How does an antibody grip a surface where charged side chains crowd around exposed aromatic rings? On this face of RidA, an enamine deaminase from Alphaproteobacteria, acid-rich helices lie beside arginine-bearing loops, so a binder must cover nonpolar surface without stranding a charge.

Target: MKQDFSRHEIDAPDAPRTTHRRYSQGIEIRNVSRTLYISGQIPVEADGARPSDFKAQARLAWRNVERQLAAAGMSLDDLVKVTVFLASYEYRDENAEVRFEIMGDRMVALSTVIAGPYDPAWLIEIEAIAAA

Starting Fv: VH: EVQLQESGPSLVKPSQTLSLTCSVTGDSSKSDLGSWIRKFPGNKLEYMGYIFFKVDRYYHPSLKSRISITRDTSKNQYYLQLNSVTTEDTATYYCARLFLRYWGQGTSVTVSS VL: DIVLTQSPATLSVTPGDSVSLSCRASQSIYLDLHWYQQKSHESPRLLIKYVKFRLSGIPSRFSGSGSGTDFTLSINSVETEDFGMYFCQQDNIELYTFGGGTKLEIK

A model of the two together, with the target as the first chain:
Amino acid sequence: MKQDFSRHEIDAPDAPRTTHRRYSQGIEIRNVSRTLYISGQIPVEADGARPSDFKAQARLAWRNVERQLAAAGMSLDDLVKVTVFLASYEYRDENAEVRFEIMGDRMVALSTVIAGPYDPAWLIEIEAIAAA
Amino acid sequence: EVQLQESGPSLVKPSQTLSLTCSVTGDSSKSDLGSWIRKFPGNKLEYMGYIFFKVDRYYHPSLKSRISITRDTSKNQYYLQLNSVTTEDTATYYCARLFLRYWGQGTSVTVSS
Amino acid sequence: DIVLTQSPATLSVTPGDSVSLSCRASQSIYLDLHWYQQKSHESPRLLIKYVKFRLSGIPSRFSGSGSGTDFTLSINSVETEDFGMYFCQQDNIELYTFGGGTKLEIK
Repeated sequence: MKQDFSRHEIDAPDAPRTTHRRYSQGIEIRNVSRTLYISGQIPVEADGARPSDFKAQARLAWRNVERQLAAAGMSLDDLVKVTVFLASYEYRDENAEVRFEIMGDRMVALSTVIAGPYDPAWLIEIEAIAAA
Repeated sequence: EVQLQESGPSLVKPSQTLSLTCSVTGDSSKSDLGSWIRKFPGNKLEYMGYIFFKVDRYYHPSLKSRISITRDTSKNQYYLQLNSVTTEDTATYYCARLFLRYWGQGTSVTVSS
Repeated sequence: DIVLTQSPATLSVTPGDSVSLSCRASQSIYLDLHWYQQKSHESPRLLIKYVKFRLSGIPSRFSGSGSGTDFTLSINSVETEDFGMYFCQQDNIELYTFGGGTKLEIK
């Protein structure tokens, strides 16, 4: 018999704590019936259009994450892990700002890595894991 | 464009509570970090603390027993309350947002009898 | 707490001079060092984030360098509007801390 899906924030008391970047140190999930792995979403429309501005690129990459979620019948509420690849350290604050705007009060496990995306014109790339 | 404005009394008596308001306009973020900073005579800056979405409040350890930072999202305002002030709390008080990118103009507060 | 030590406390220069302002951290803060300018009766103005990245509208005569514990703000050919206080600030470790400032003044 299937038990109900649940998720729990994990925050070890003897490990470093987040202070102002709003994410969970860990997300535990239990009784998962399905898992969605989302490949790195790039800041490009289906027709190839790409904004030049970082925040516009970040919003588009997140929209592409939402599009993949919707195709699987999921939403941002189902995200458990997000990894963000930034082209440069200079975008760190704007990256957080866009994530706050889109995710609201939702908490995920998060990694942000300074590692140029595949194409140097892409300032950001977002991969994610969702579960229900 | 984010704009911030501090308001409150310019003179407070020792042992009273200092209460300041930061009013925010032009902010498209619904859940952003609201910070308070003060500058003492002699140009020393001190980060006092922040309020962040949910229960994330963080205060400078030296102020923790007498500081409170709160918000009213319906008014797009953040508040500083500093209890039991002394002359050492005389400073210019600033509110700031977005990782200290946007600052208010500052409000000068004197603690004196 | 991280202590940020700025030196010199005061720099007296003539417009056109080039200057360097030092900020040293008591322990490594990697690249999480930012520079502010504050003129009399104004709020702090963010000049440079993460050591070397100038904000939009900041003149190219301002540049930053360093990593770890030793950081420098350079002003190439100081202009009259550049006089004022300069602060470094870190956000690598929990609470933000500020340096004591360098006053840039006319000789």

All structures and binding effects here are computational judgments, not measurements. Numbering is sequential along each chain. Antibody residues carry VH or VL, and unlabelled residues are the target's. Each design is compared with the incumbent, the best so far.

## Design 1

What follows from VH L98Y+F99Y? In CDR-H3, the leucine touches helical E97, while the phenylalanine lies against H20, R21, D93, A96 and F100.

Prediction: The pair is predicted to be tolerated, and the incumbent stays. VH Y98 still meets E97. VH Y99 keeps D93, A96 and F100 but loses H20 and R21, suggesting that the helical contacts matter more.

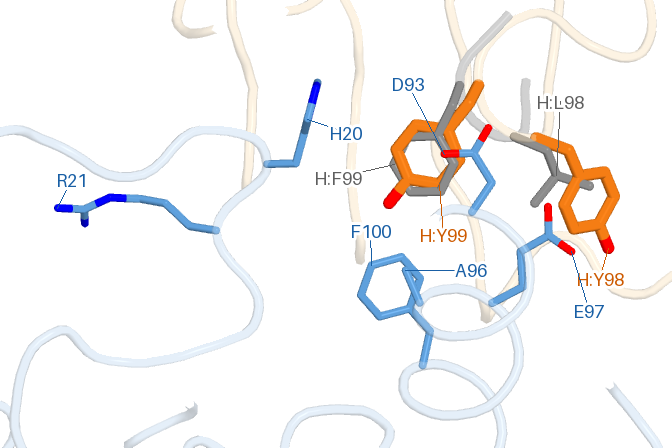
VH L98Y+F99Y near D93, A96, E97 and F100, with old side chains gray, new ones orange and target residues blue. Each close-up shows one of several predicted models, with close polar atoms joined by dashes; a bond that most other predictions lack is treated as absent in the text.

## Design 2

How does VH L98Q+VL Y50R fare? The leucine contacts E97. The CDR-L2 tyrosine hydrogen-bonds to R21 and D93 and rests against Y89, R92 and D93.

Prediction: This is expected to be a much weaker binder, with no reliable placement. Arginine may be repelled by R21 and R92, though the glutamine could contribute.

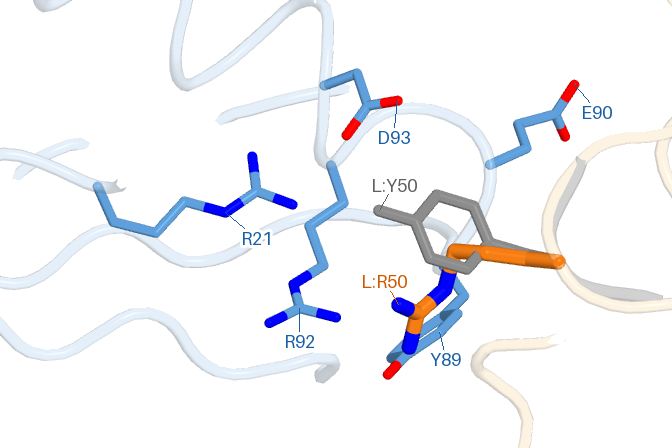
VL Y50R overlaid on the incumbent's pose, beside R21, Y89, R92 and D93.

## Design 3

What about VH F52E+L98S+VL F53R? The CDR-H2 phenylalanine covers R22 and F100, the leucine meets E97, and the CDR-L2 phenylalanine touches E90.

Prediction: The set is predicted to impair binding, and the pose is uncertain. Although both new charges could find opposite partners, losing nonpolar packing may cost more.

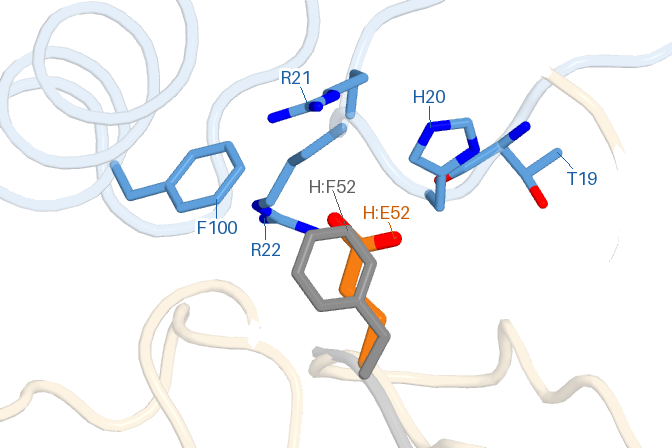
VH F52E near R22 and F100.

## Design 4

Where does VH S29V+F53Y+VL Y50R lead? The CDR-H1 serine has no steady contact, VH F53 touches loop residues R22 and D105, and VL Y50 bridges R21 and the helix at D93.

Prediction: It is predicted to be severely damaging, leaving no dependable pose. VL Y50R, shared with design 2, is the main suspect but is never tested alone.

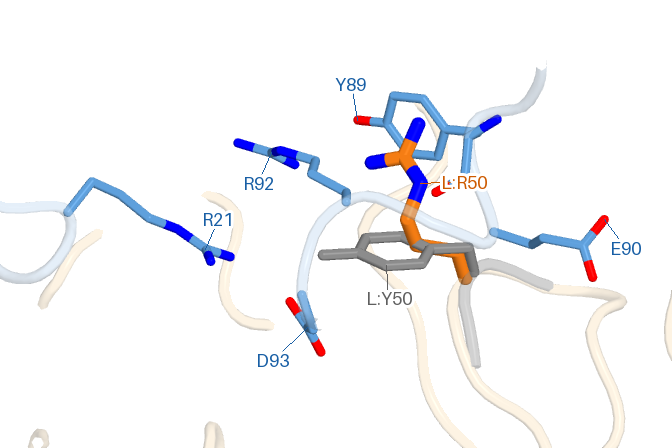
VL Y50R superposed on the incumbent's pose, among R21, Y89, R92 and D93.

## Design 5

What does VH S31L+L98A do? The CDR-H1 serine only grazes R22 and F100, and the leucine lies against E97.

Prediction: The pair is predicted to improve binding and becomes the incumbent. VH L31 reaches F100 and E101, while VH A98 just brushes E97. Added nonpolar contact plausibly helps, though neither edit is isolated. VL D91 now sits near D93, acid beside acid.

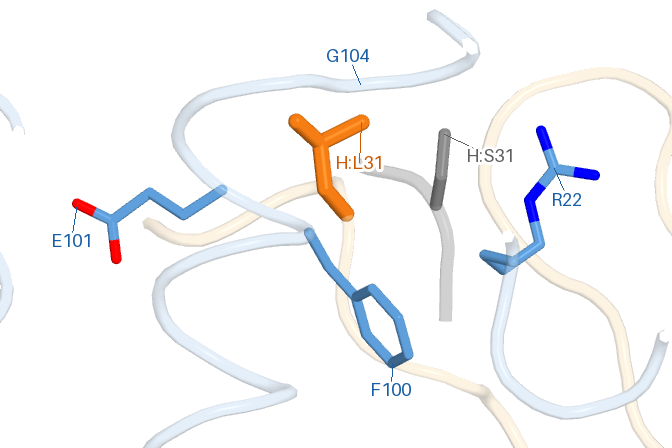
VH S31L near R22, F100 and E101.

## Design 6

How does VH F52Y+VL L31F compare? The phenylalanine contacts R22, F100 and G104, and the CDR-L1 leucine leans on Y89.

Prediction: This is expected to be a weaker binder. VL F31 still meets Y89, but VH Y52 keeps only R22. VH L31 loses F100 and E101, and VL D32 loses its hydrogen bond to Y89. The larger side chains may shift the fit.

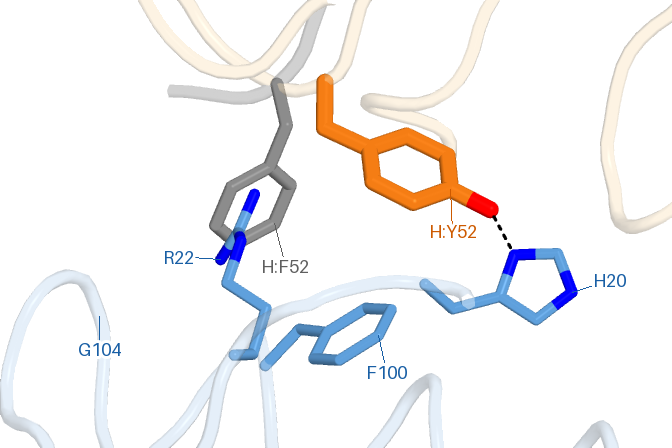
VH F52Y beside R22, F100 and G104.

## Design 7

What comes of VH A98D+F99M+VL D91Q? The alanine skims E97, and the phenylalanine contacts R21, D93, A96, E97 and F100. The CDR-L3 aspartate, close to D93, forms a salt bridge with R21.

Prediction: Binding is predicted to be greatly impaired, with no trustworthy pose. Losing the ring, losing the salt bridge and placing an acid near E97 could each contribute.

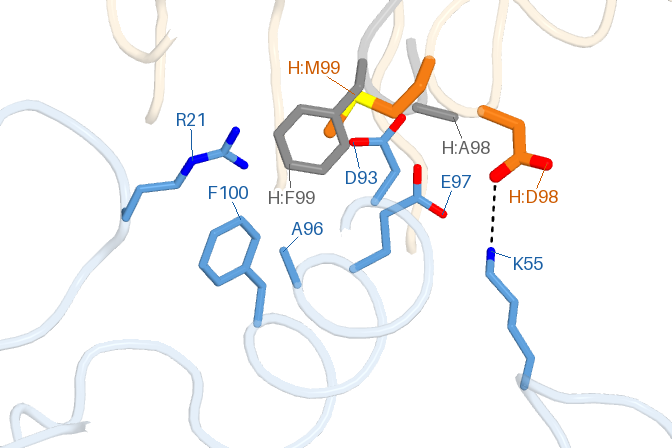
VH A98D+F99M near D93, A96, E97 and F100.

## Design 8

What is the effect of VH L33I+F99H? The CDR-H1 leucine lightly touches F100, and the phenylalanine spans R21 and the helix from D93 to F100.

Prediction: The pair is predicted to be very damaging, and placement is unresolved. Histidine is aromatic but smaller and more polar, so it may cover A96 and F100 poorly. The isoleucine's share is unknown.

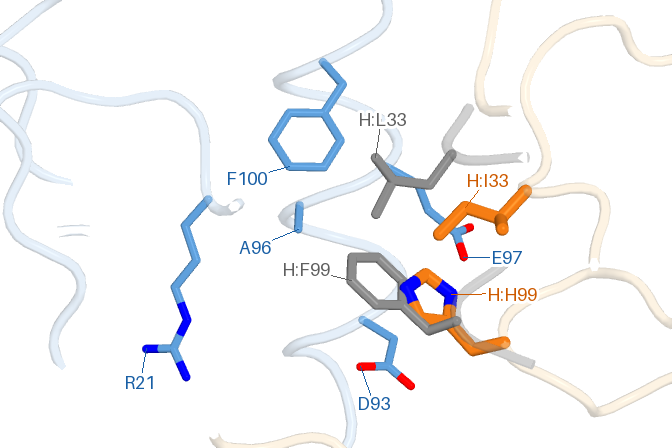
VH L33I+F99H near D93, A96 and F100.

## Design 9

How does VL Y50F+F53W+E94K perform? The tyrosine lies along Y89, R92 and D93, hydrogen-bonding to the last. The phenylalanine meets E90, and the CDR-L3 glutamate grazes H20.

Prediction: The set is predicted to impair binding. VL F50 keeps the packing and adds E90, VL W53 hydrogen-bonds to E90, VL K94 touches T19, and VL D91 pairs with R92. These gains may not repay the lost hydrogen bond to D93.

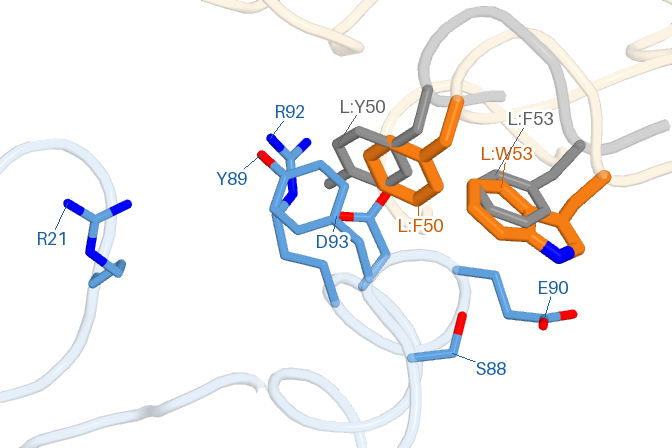
VL Y50F+F53W beside Y89, E90, R92 and D93.

## Design 10

What happens with VH F53L+F99A+VL Y30H? VH F53 touches D105, VH F99 covers the helix around A96, and the CDR-L1 tyrosine rests on Y89.

Prediction: A far weaker binder is expected, with no settled pose. Alanine probably leaves a gap against the helix, although the other edits also remove bulk.

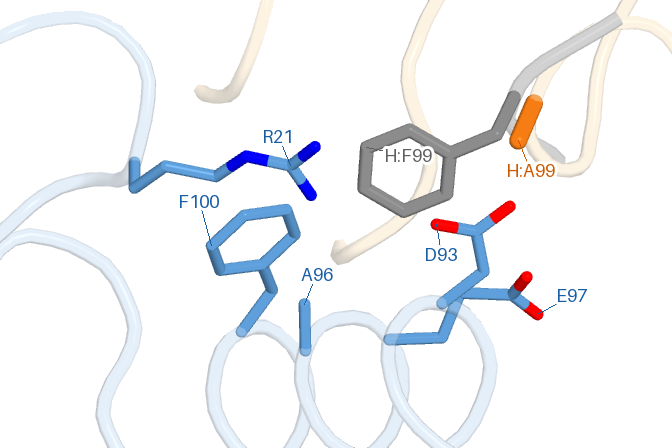
VH F99A laid over the incumbent's pose, near D93, A96, E97 and F100.

## Design 11

And VH L31G+D32S+F99G? The leucine contacts F100 and E101, the aspartate has no steady partner, and the phenylalanine sits against A96, F100 and their neighbours.

Prediction: The set is predicted to be heavily damaging, and the pose is unclear. The glycines remove side chains that cover F100 and may also loosen their loops.

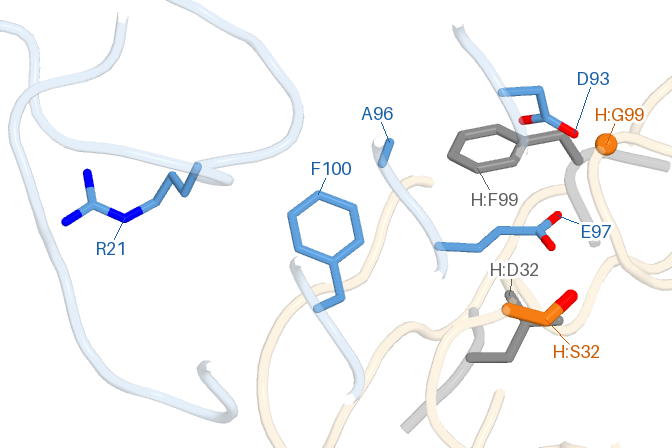
VH D32S+F99G near A96, E97 and F100.

## Design 12

What results from VH F52L+VL D91R+I93T? The phenylalanine touches R22, F100 and G104. The aspartate pairs with R21 but lies near D93, and the isoleucine has no steady contact.

Prediction: The set is predicted to be advantageous and becomes the incumbent. VL R91 forms a salt bridge with D93, VH L52 keeps R22 and F100, and VL T93 brushes T19. Framework VL K49 gains a salt bridge with E94 and a hydrogen bond to E90's backbone. VH F53 trades D105 for F100, while VH L31 loses F100 and E101. Turning repulsion at D93 into attraction is a likely, though unisolated, cause.

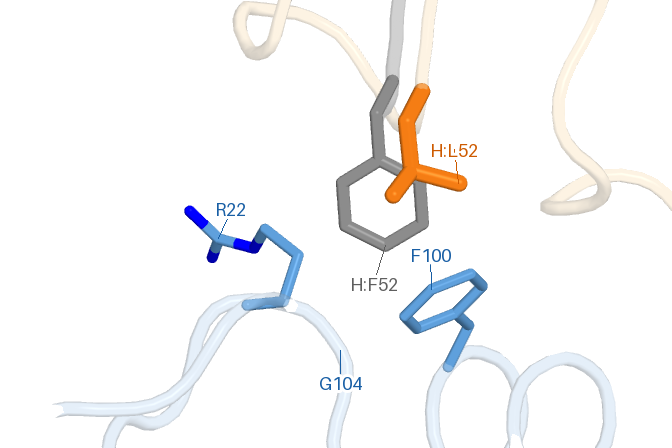
VH F52L near R22, F100 and G104.

## Design 13

Does VH A98S+VL E94D change anything? The alanine grazes E97. The glutamate lies against T19 and H20 and hydrogen-bonds to H20's backbone.

Prediction: The pair is predicted to be tolerated, and the incumbent stands. VH S98 still grazes E97, while the shorter VL D94 keeps only T19. Its hold on H20 thus seems dispensable.

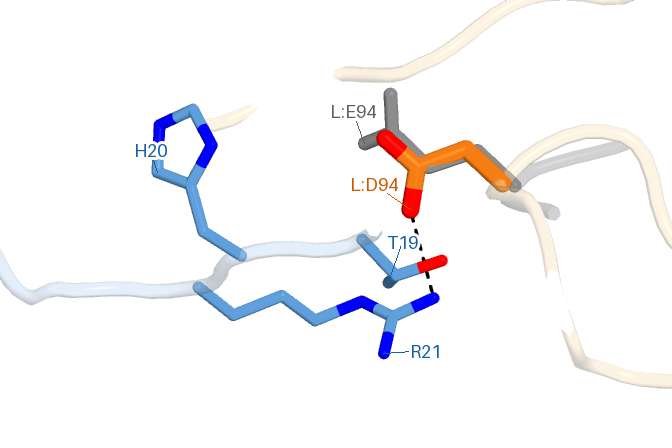
VL E94D beside T19, H20 and R21.

## Design 14

How does VL D32Y+K49R+Y50D turn out? The aspartate skims R21 and R92, and the lysine engages E90 and E94. The tyrosine covers Y89 and R92 and hydrogen-bonds to D93.

Prediction: This is expected to be a much weaker binder, without a credible pose. VL Y50D removes the ring and would put an acid near D93, a plausible cause, though the other edits may crowd the site.

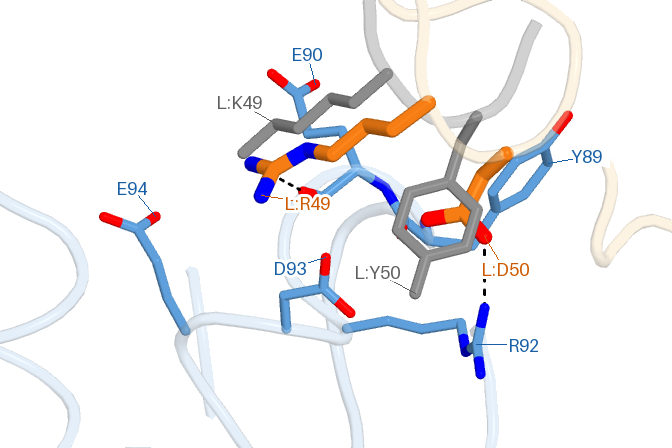
VL K49R+Y50D near Y89, E90, R92, D93 and E94.

## Design 15

What of VH A98N+VL K52L? The alanine is barely within reach of E97, and the CDR-L2 lysine has no steady contact.

Prediction: Binding is predicted to be essentially unchanged, so the incumbent remains. VH N98 touches and hydrogen-bonds to E97, while VL L52 finds no lasting partner. The new bond may merely replace one to water.

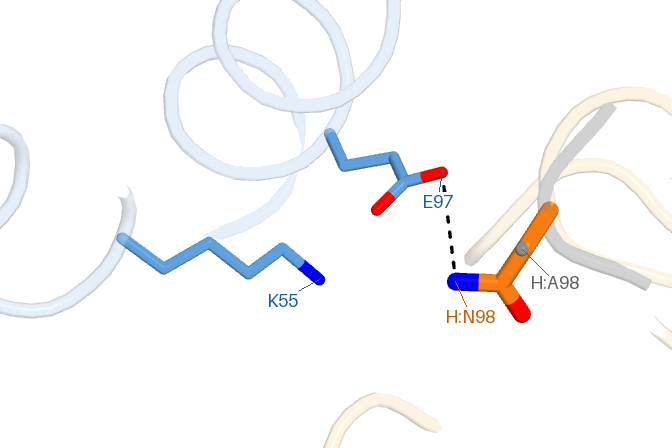
VH A98N near K55 and E97.

## Design 16

What does VH F99I+VL L31A bring? The phenylalanine rests on D93, A96, E97 and F100, and the leucine on Y89.

Prediction: The pair is predicted to impair binding sharply, leaving placement uncertain. Branched isoleucine may not reproduce the flat ring's fit, and alanine probably uncovers Y89.

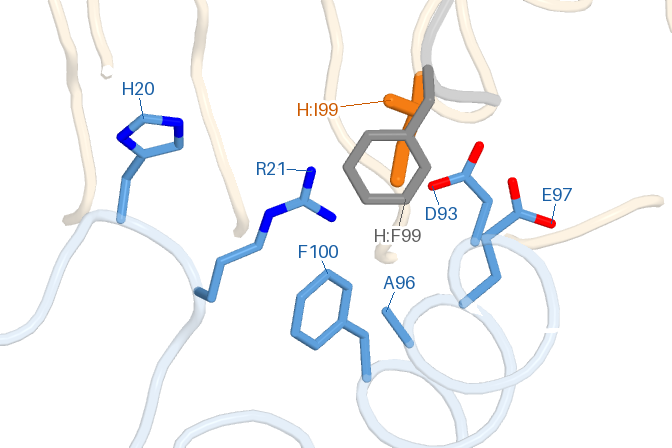
VH F99I near D93, A96, E97 and F100.

## What the target wants

The best is design 12, carrying VH S31L+F52L+L98A and VL D91R+I93T. It is expected to be a much stronger binder than the start, with moderate confidence in its modelled interface.

Final Fv: VH: EVQLQESGPSLVKPSQTLSLTCSVTGDSSKLDLGSWIRKFPGNKLEYMGYILFKVDRYYHPSLKSRISITRDTSKNQYYLQLNSVTTEDTATYYCARAFLRYWGQGTSVTVSS VL: DIVLTQSPATLSVTPGDSVSLSCRASQSIYLDLHWYQQKSHESPRLLIKYVKFRLSGIPSRFSGSGSGTDFTLSINSVETEDFGMYFCQQRNTELYTFGGGTKLEIK

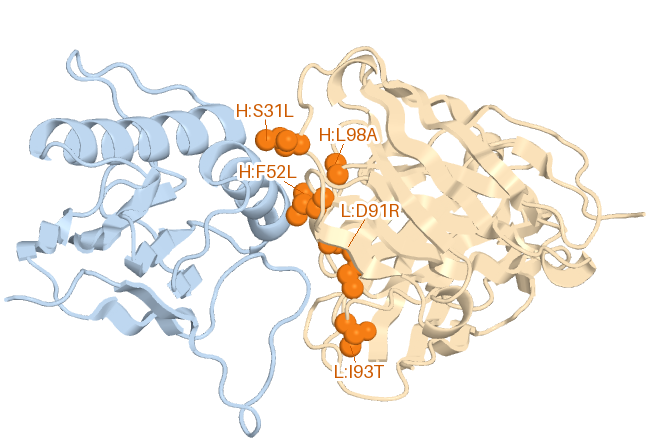
The final complex, with the target pale blue, the binder pale orange and side chains that differ from the start as orange spheres.

The predictions favor phenylalanine or tyrosine at VH 99, against the helix at A96 and F100, and tyrosine at VL 50, covering Y89 and R92 while hydrogen-bonding to D93. They favor nonpolar side chains at VH 52 and VH 53 over R22 and F100, and leucine at VL 31 on Y89. Positive charges suit the helical acids, with VL R91 facing D93 and VL K49 facing E94. VH 98 accepts varied neutral residues.

Because the edits come in groups, the cautions are inferences: avoid charge at VL 50, smaller or nonaromatic residues at VH 99, polar groups at VH 52, and acids beside D93.